Target, a bacterial acylphosphatase: MKKRVHVFYSGRVQGVGFRMMAEETAHTLGVVGWVKNLRDRRVELVAEGEDGTLREFLDALHAGAMKNFIQQVEVSWSNASDTFNEFEIRYS

Starting nanobody, numbered sequentially along the chain: EVQLVESGGGLVQAGGSLRLSCVASGITISTLIMAWYRQPPGNERDWVATIGRRGPEYADSVKGRFTVSRDNAKNTLYLQMNSLEPEDTATYYCWDITNDIWGQGTLVTVSS

Co-folded model of the target and the binder:
Amino acid sequence: MKKRVHVFYSGRVQGVGFRMMAEETAHTLGVVGWVKNLRDRRVELVAEGEDGTLREFLDALHAGAMKNFIQQVEVSWSNASDTFNEFEIRYS
Amino acid sequence: EVQLVESGGGLVQAGGSLRLSCVASGITISTLIMAWYRQPPGNERDWVATIGRRGPEYADSVKGRFTVSRDNAKNTLYLQMNSLEPEDTATYYCWDITNDIWGQGTLVTVSS
């Protein structure tokens, strides 16, 4: 069953290559959605895929090279909207 | 075994240019996610640039001045740094993100 995860990252998460890492990780695992920097210095991420794949995506992103930059993670799960074709970095 | 060796650092005047090299051994870098990071004196390690399958991405502070590229025949990652500023002074590290392997770094000092 396809799911959606909506994530907010706090910490030193902007200006450290986090969005690029999320995009490459999503590409590797076949996850679709987007990631962007927020004006309040957080990073917002939306991802869709099979439940197990999304959990693998989050595990890889949180346990990987960026782990020491992340201080807080807020995660919300829901059903997939099925509206995404790719994973993209959004700007401003 | 996998190794990344950076070189090309040194002392350069503001406004000058420098090209850093990162020679890889034990892996083929052509399909890997590779990055440059830098650590200014007394500060944390900052992202500079990443290069993946779809090409490069840059930190805002270096965009337009720095170019990352790779030479697959030499298994080498490059960072071309132009219009250097004193704020670019740092130890520059090459990083194989896929395998979580770092080089030992090369020092760049930009004098005003």

All structures and binding outcomes here are computational predictions, not experimental measurements.

## Variant 1

Q: With G52S+R53I, is the binder predicted to become less sticky toward the target?

A: Yes, less sticky than the starting design, which is kept. In the binder's CDR2 loop, Gly52 has no steady contact, while Arg53 rests against the target's His27. The variant has no reliable modelled pose, so its contacts cannot explain the drop.

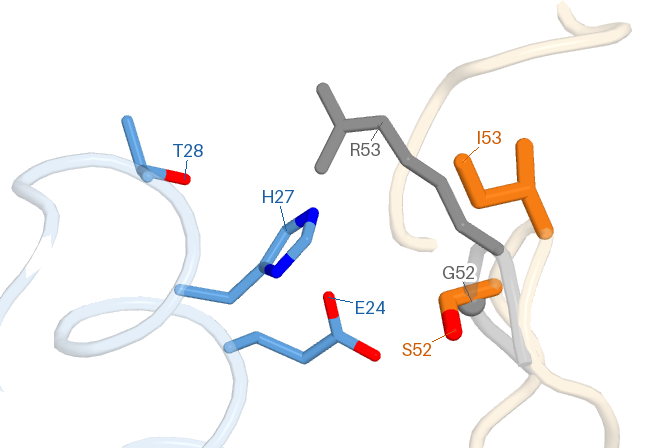
G52S+R53I laid onto the starting pose near target Glu24, His27 and Thr28, with old side chains gray, new ones orange and target residues blue. Throughout, dashed lines are the polar contacts of just the one model drawn; only those that persist from model to model count as bonds in the text.

## Variant 2

Q: Does R54N+W95L bring stronger predicted binding than the starting design?

A: No, predicted binding weakens, and both mutations are dropped. The binder's Arg54 forms a salt bridge with target Glu23, and Trp95 in CDR3 lies against target Ala65. No dependable pose emerges; losing the positive charge, the large ring or both could be responsible.

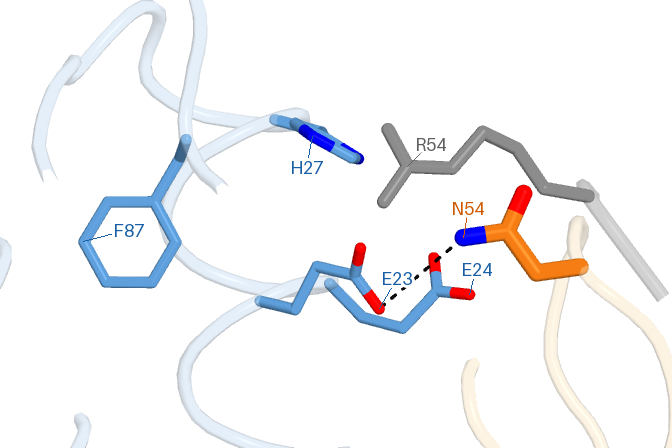
R54N near target Glu23, Glu24, His27 and Phe87.

## Variant 3

Q: Is predicted binding gained or reduced with I33L+D100R?

A: Gained, by a large margin, making this the best design so far. In CDR1, Ile33 touches only the target's Glu24, whereas leucine also reaches Met20 and Met21 on the same helix. In CDR3, Asp100 has no steady partner, but arginine meets target Ala60.

The pose shifts, bringing binder Tyr37, Trp95 and Ile97 against target Phe69, Gly64 and Glu24 respectively, while binder Glu57 loses its hydrogen bond to target Tyr91. Broader packing probably outweighs that loss, though neither mutation can be credited alone.

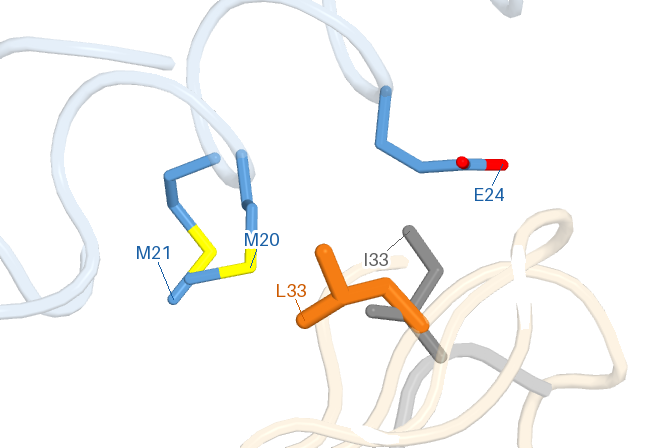
I33L near target Met20, Met21 and Glu24.

## Variant 4

Q: Can I order W95Y+I97F without expecting to lose binding?

A: Yes, predicted binding improves, and this becomes the best design so far. Trp95 contacts the target's Met21, Gly64 and Ala65; tyrosine stays against Ala65 and hydrogen-bonds to its backbone. Ile97 touches target Met21 and Glu24, while phenylalanine contacts Met21 and Met66, whose flexible, nonpolar side chains often suit aromatic rings.

Binder Arg53 also gains a salt bridge with target Glu24, and Arg100 settles against target Ala63 and Gly64. Any of these changes may contribute.

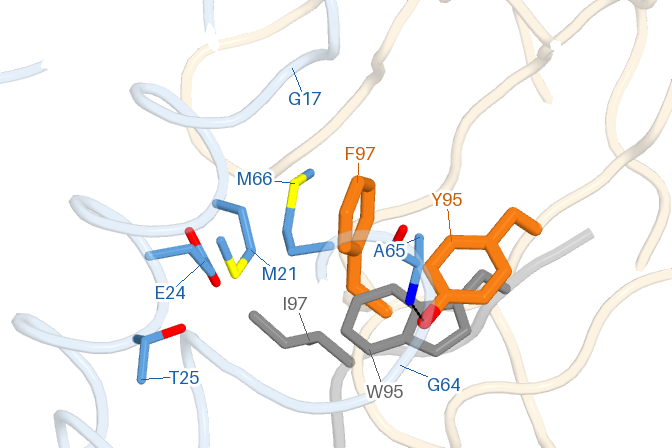
W95Y+I97F near target Met21, Gly64, Ala65 and Met66.

## Variant 5

Q: With F97I+R100D, does the modelled binder become less sticky?

A: Yes, much less sticky than the best design so far, so both reversions are discarded. Ile97 keeps the target's Met21 but loses Met66, and Asp100 only grazes the Ala63 to Ala65 stretch where arginine packs. Binder Trp47 gains target Met20, but Leu33, Tyr37 and Arg53 each lose a contact. The smaller side chains seem to loosen the wider interface.

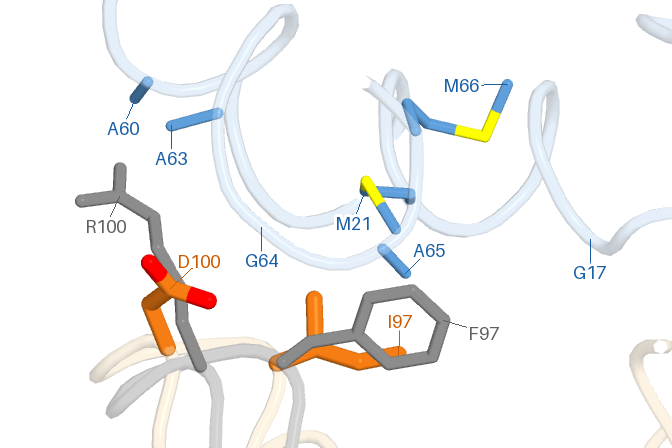
F97I+R100D near target Met21, Ala63, Gly64 and Met66.

## Variant 6

Q: Does F97L+R100T bring stronger predicted binding than the best design so far?

A: No, predicted binding weakens greatly, and the pair is set aside. The variant cannot be placed with confidence. Leucine may cover the target's Met21 and Met66 less well than phenylalanine, and threonine may fall short of Ala63 and Gly64.

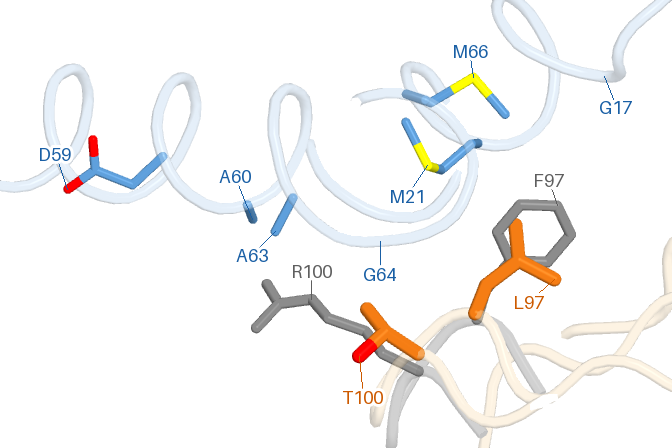
F97L+R100T near target Met21, Ala63, Gly64 and Met66.

## Variant 7

Q: Is computed binding gained or reduced with R54Q+Y95L+R100L?

A: Greatly reduced, so none is kept. Glutamine lacks the charge that pairs with target Glu23, Leu95 lacks tyrosine's hydroxyl beside target Ala65, and Leu100 has less reach than the arginine against target Ala63 and Gly64. Without a trustworthy pose, these remain possible causes only.

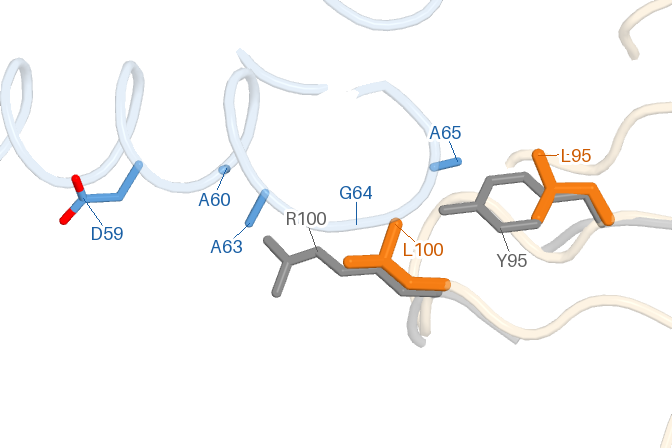
Y95L+R100L near target Ala63, Gly64 and Ala65.

## Variant 8

Q: Can I order G55I+Y95D without expecting to lose binding?

A: No, predicted binding drops sharply, and neither carries forward. Gly55 in CDR2 only brushes target Met20, and isoleucine could strain that loop. Aspartate swaps the ring against target Ala65 for a charge that is costly to bury. No reliable pose is available to check either idea.

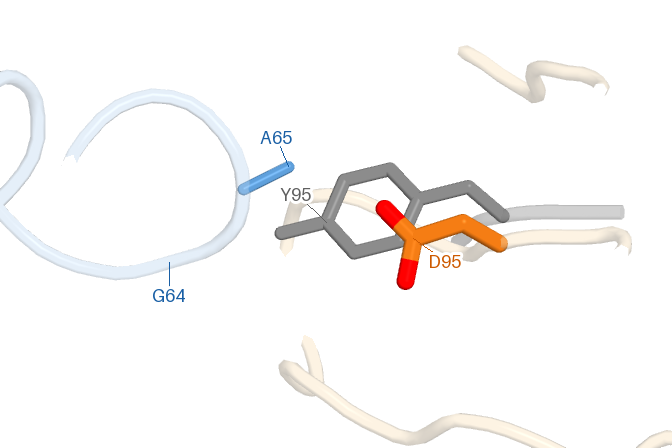
Y95D near target Gly64 and Ala65.

## Variant 9

Q: With G55K+E57T, is the binder predicted to become less sticky?

A: Yes, far less sticky, and the pair is dropped. Lys55 skims the target's Met20 as glycine does, and Thr57 lies against Met20 as glutamate does. These nearly unchanged contacts do not explain the loss.

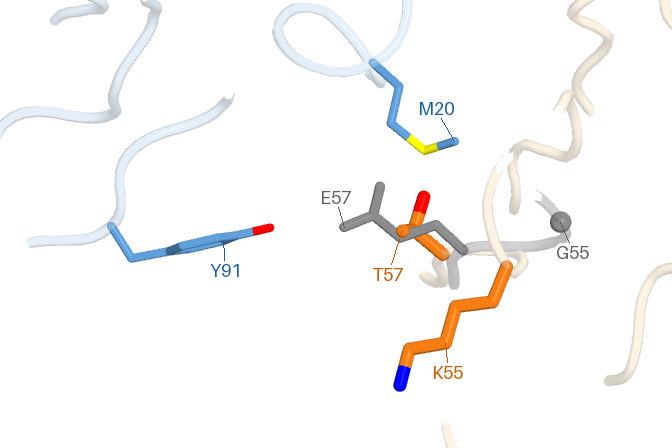
G55K+E57T near target Met20 and Tyr91.

## Variant 10

Q: Does E57L+Y95L+R100S bring stronger predicted binding than the best design so far?

A: No, predicted binding is much weaker, and all three are discarded. Leu57 might suit the target's nonpolar Met20, but it arrives with smaller replacements for the two CDR3 residues covering target Ala63 to Ala65. The pose is too uncertain to separate their effects.

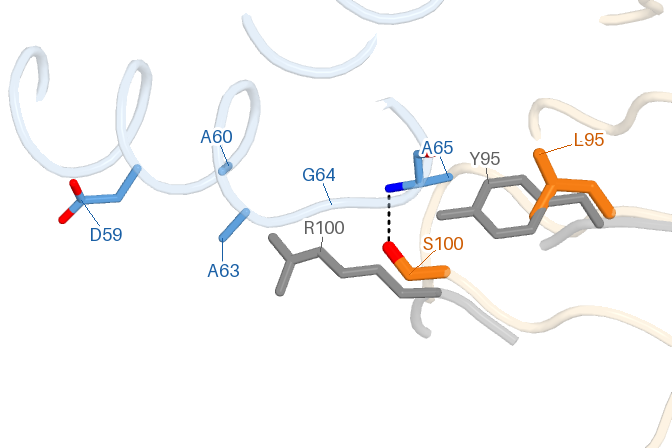
Y95L+R100S near target Ala63, Gly64 and Ala65.

## Variant 11

Q: Is predicted binding gained or reduced with F97I+R100S?

A: Reduced substantially, with no dependable pose, so neither is kept. As in variants 5 and 6, the ring against target Met21 and Met66 disappears together with the long side chain against Ala63 and Gly64. Bulk seems useful at one or both positions.

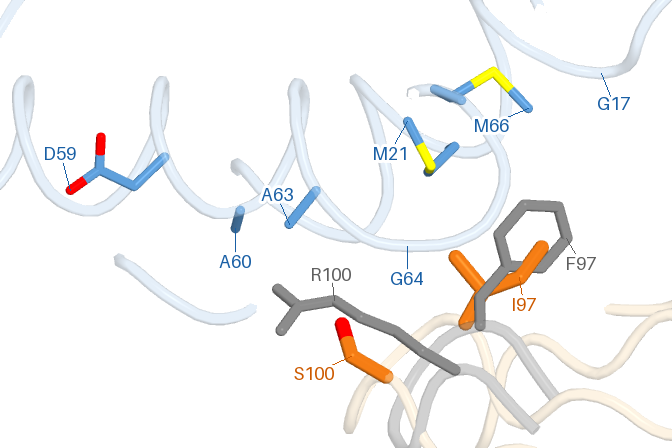
F97I+R100S near target Met21, Ala63, Gly64 and Met66.

## Variant 12

Q: Can I order Y95P+F97W without expecting to lose binding?

A: No, predicted binding falls steeply, and the pair is set aside. Proline cannot reproduce tyrosine's hydrogen bond to target Ala65 and may distort the binder's backbone. Tryptophan could crowd target Met21 and Met66. With no credible pose, either could be the cause.

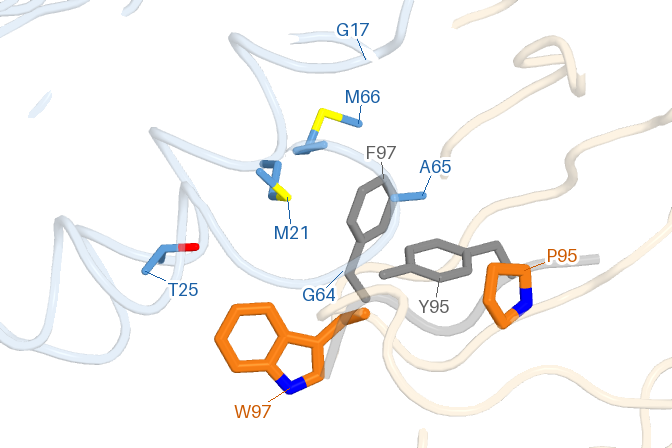
Y95P+F97W near target Met21, Gly64, Ala65 and Met66.

## Variant 13

Q: With R54G+E57Y, does the modelled binder become less sticky?

A: Yes, less sticky, so both are dropped. Glycine gives up arginine's packing and salt bridge with target Glu23. Tyr57 keeps glutamate's contact with target Met20, but binder Thr50 loses its own. The missing charge pair is a plausible cause, though it is not tested alone.

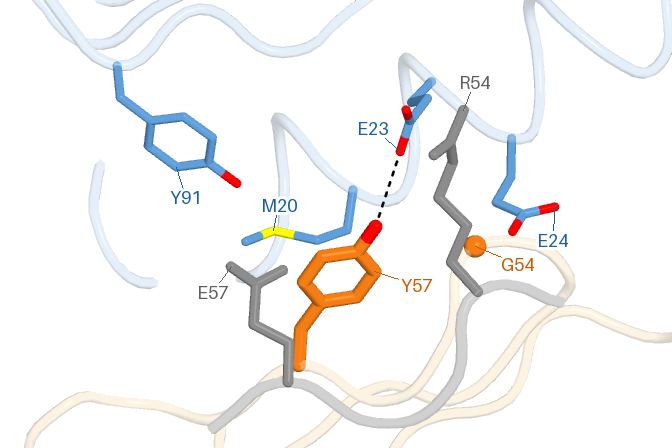
R54G+E57Y near target Met20, Glu23, Glu24 and Tyr91.

## Variant 14

Q: Does L33F+R54K+R100W bring stronger predicted binding than the best design so far?

A: No, predicted binding is about the same, and the mutations are not adopted. Each keeps its predecessor's target partners: Phe33 covers Met20, Met21 and Glu24, Lys54 pairs with Glu23, and Trp100 lies against Ala63 and Gly64.

Binder Arg53 adds a salt bridge to target Glu23 and a backbone hydrogen bond to Glu24, while binder Thr50 loses target Met20. Size may matter more than charge at position 100, although opposing effects could be cancelling.

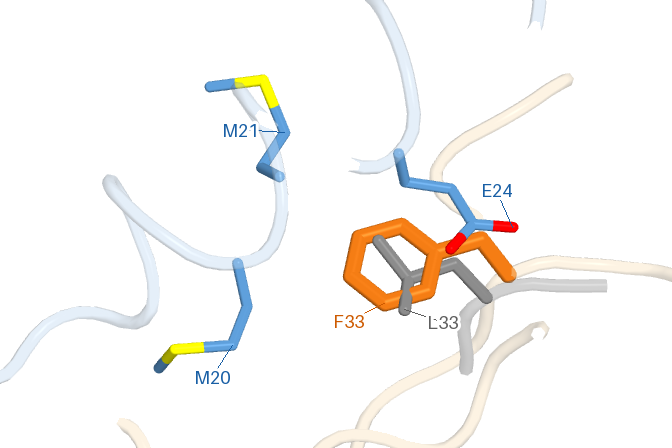
L33F near target Met20, Met21 and Glu24.

## Variant 15

Q: Is computed binding gained or reduced with G55R+Y95W+R100D?

A: Heavily reduced, so none carries forward. Arginine replaces a glycine that hardly meets target Met20. The two CDR3 reversions remove the tyrosine bonded to target Ala65 and the arginine against Ala63 and Gly64. No reliable pose emerges to show which mutation matters.

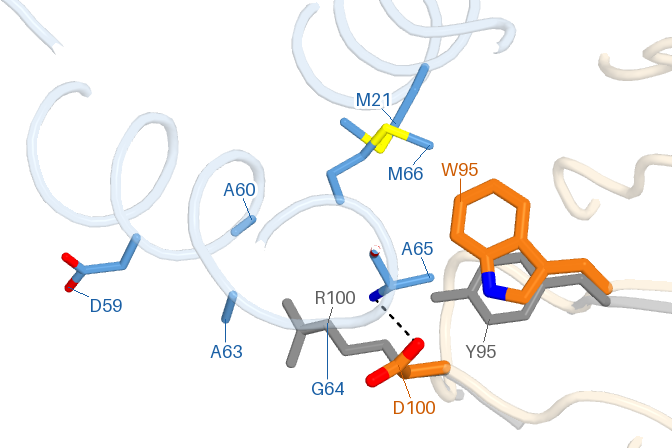
Y95W+R100D near target Ala63, Gly64 and Ala65.

## Variant 16

Q: Can I order G52S+R53P+G55R without expecting to lose binding?

A: Yes, predicted binding improves, making this the best design so far. Ser52 lightly touches the target's Met20 and Glu24, where glycine grazes only Met20. Pro53 just brushes target Glu24, giving up arginine's salt bridge there and its packing against His27.

Arg55 forms a new salt bridge with target Glu23, and binder Arg54 stops packing on that residue but still pairs with its charge. Proline may stiffen the loop so that both arginines face the acidic helix, but the three mutations share the credit.

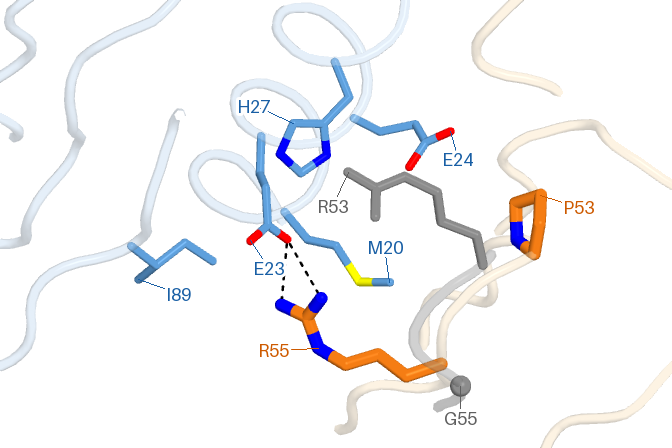
R53P+G55R near target Met20, Glu23, Glu24 and His27.

## Variant 17

Q: With L33I+R55K, is the binder predicted to become less sticky?

A: Yes, far less sticky, and both are discarded. These look like mild swaps, yet no dependable pose results. Isoleucine branches closer to the backbone and may fit target Met21 and Glu24 less well, while lysine may not reproduce arginine's pairing with target Glu23.

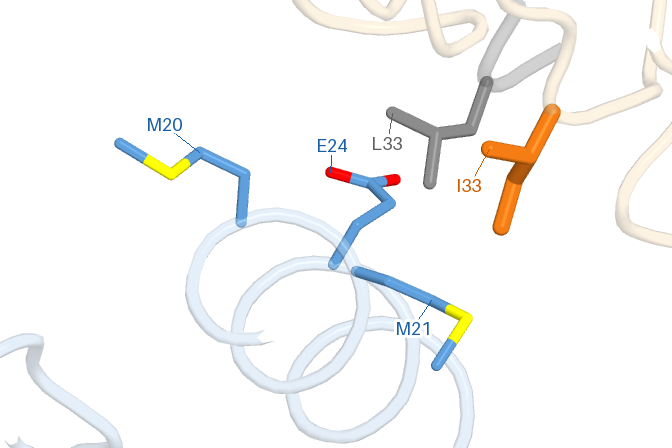
L33I near target Met20, Met21 and Glu24.

## Variant 18

Q: Does T50I+R54K bring stronger predicted binding than the best design so far?

A: No, predicted binding weakens, and the pair is dropped. Ile50 in CDR2 keeps threonine's contact with target Met20. Arg54 now forms salt bridges with target Glu23 and Glu24 and hydrogen-bonds to His27; lysine keeps only the hydrogen bond. Lysine does pair with Glu23 in variant 14, so its suitability may depend on the surrounding loop.

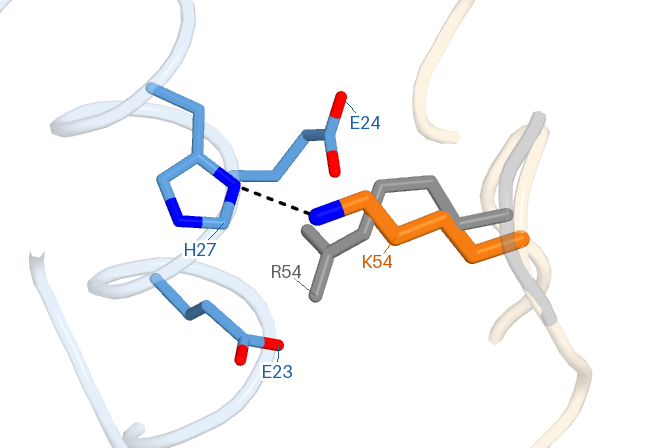
R54K near target Glu23, Glu24 and His27.

## Variant 19

Q: Is predicted binding gained or reduced with R55M+F97Y?

A: Greatly reduced, so neither is kept. Met55 loses the salt bridge to target Glu23 and merely skims Met20. Tyr97 keeps target Met21 and Met66, though its hydroxyl may be awkward there. Binder Leu33 and Tyr37 gain target Met20 and Ala65 respectively, while binder Glu44 stops packing on target Arg12. The lost salt bridge is a likely contributor.

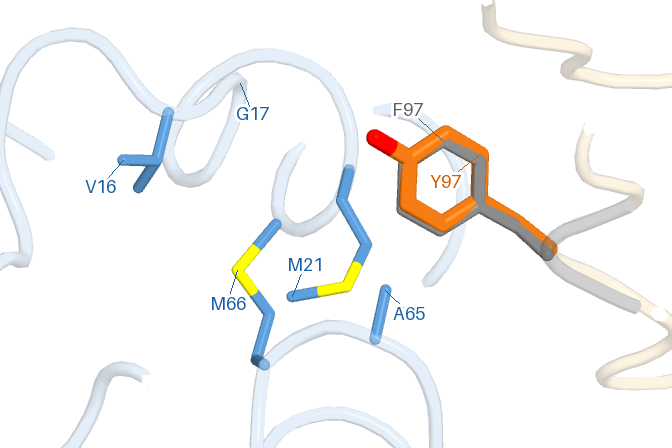
F97Y near target Met21, Ala65 and Met66.

## What this target wants

The best design overall is variant 16, carrying I33L+G52S+R53P+G55R+W95Y+I97F+D100R. It is predicted to bind far better than the start, with moderate confidence in its interface.

Its sequence: EVQLVESGGGLVQAGGSLRLSCVASGITISTLLMAWYRQPPGNERDWVATISPRRPEYADSVKGRFTVSRDNAKNTLYLQMNSLEPEDTATYYCYDFTNRIWGQGTLVTVSS

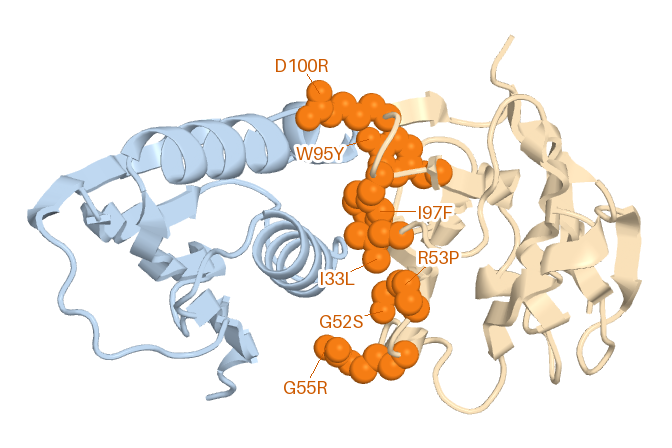
The final complex, with the target pale blue, the binder pale orange and side chains that differ from the start as orange spheres.

Mutations are always tested in groups here, so preferences at single positions are inferences.

On the target's helix from Met20 to His27, the predictions favor both packing and positive charge. Binder Leu33 covers target Met21 and Glu24, binder Thr50 and Glu57 meet Met20, and binder Arg54 and Arg55 engage the glutamates, alongside Ser52 and Pro53.

In CDR3, they favor Tyr95 for hydrogen bonding to the backbone of target Ala65, Phe97 against target Met21 and Met66, and a large residue at 100, arginine or possibly tryptophan, against target Ala63 and Gly64.

The framework also carries contacts, though no variant mutates these residues. Binder Glu44 and Asp46 pair with target Arg12, while binder Tyr37 and Trp47 hold the target's Gly15 to Gly17 loop.

The predictions argue against shrinking binder positions 95, 97 and 100, removing the positive charge at 54 or 55, or assuming that lysine can replace arginine and isoleucine can replace leucine without cost.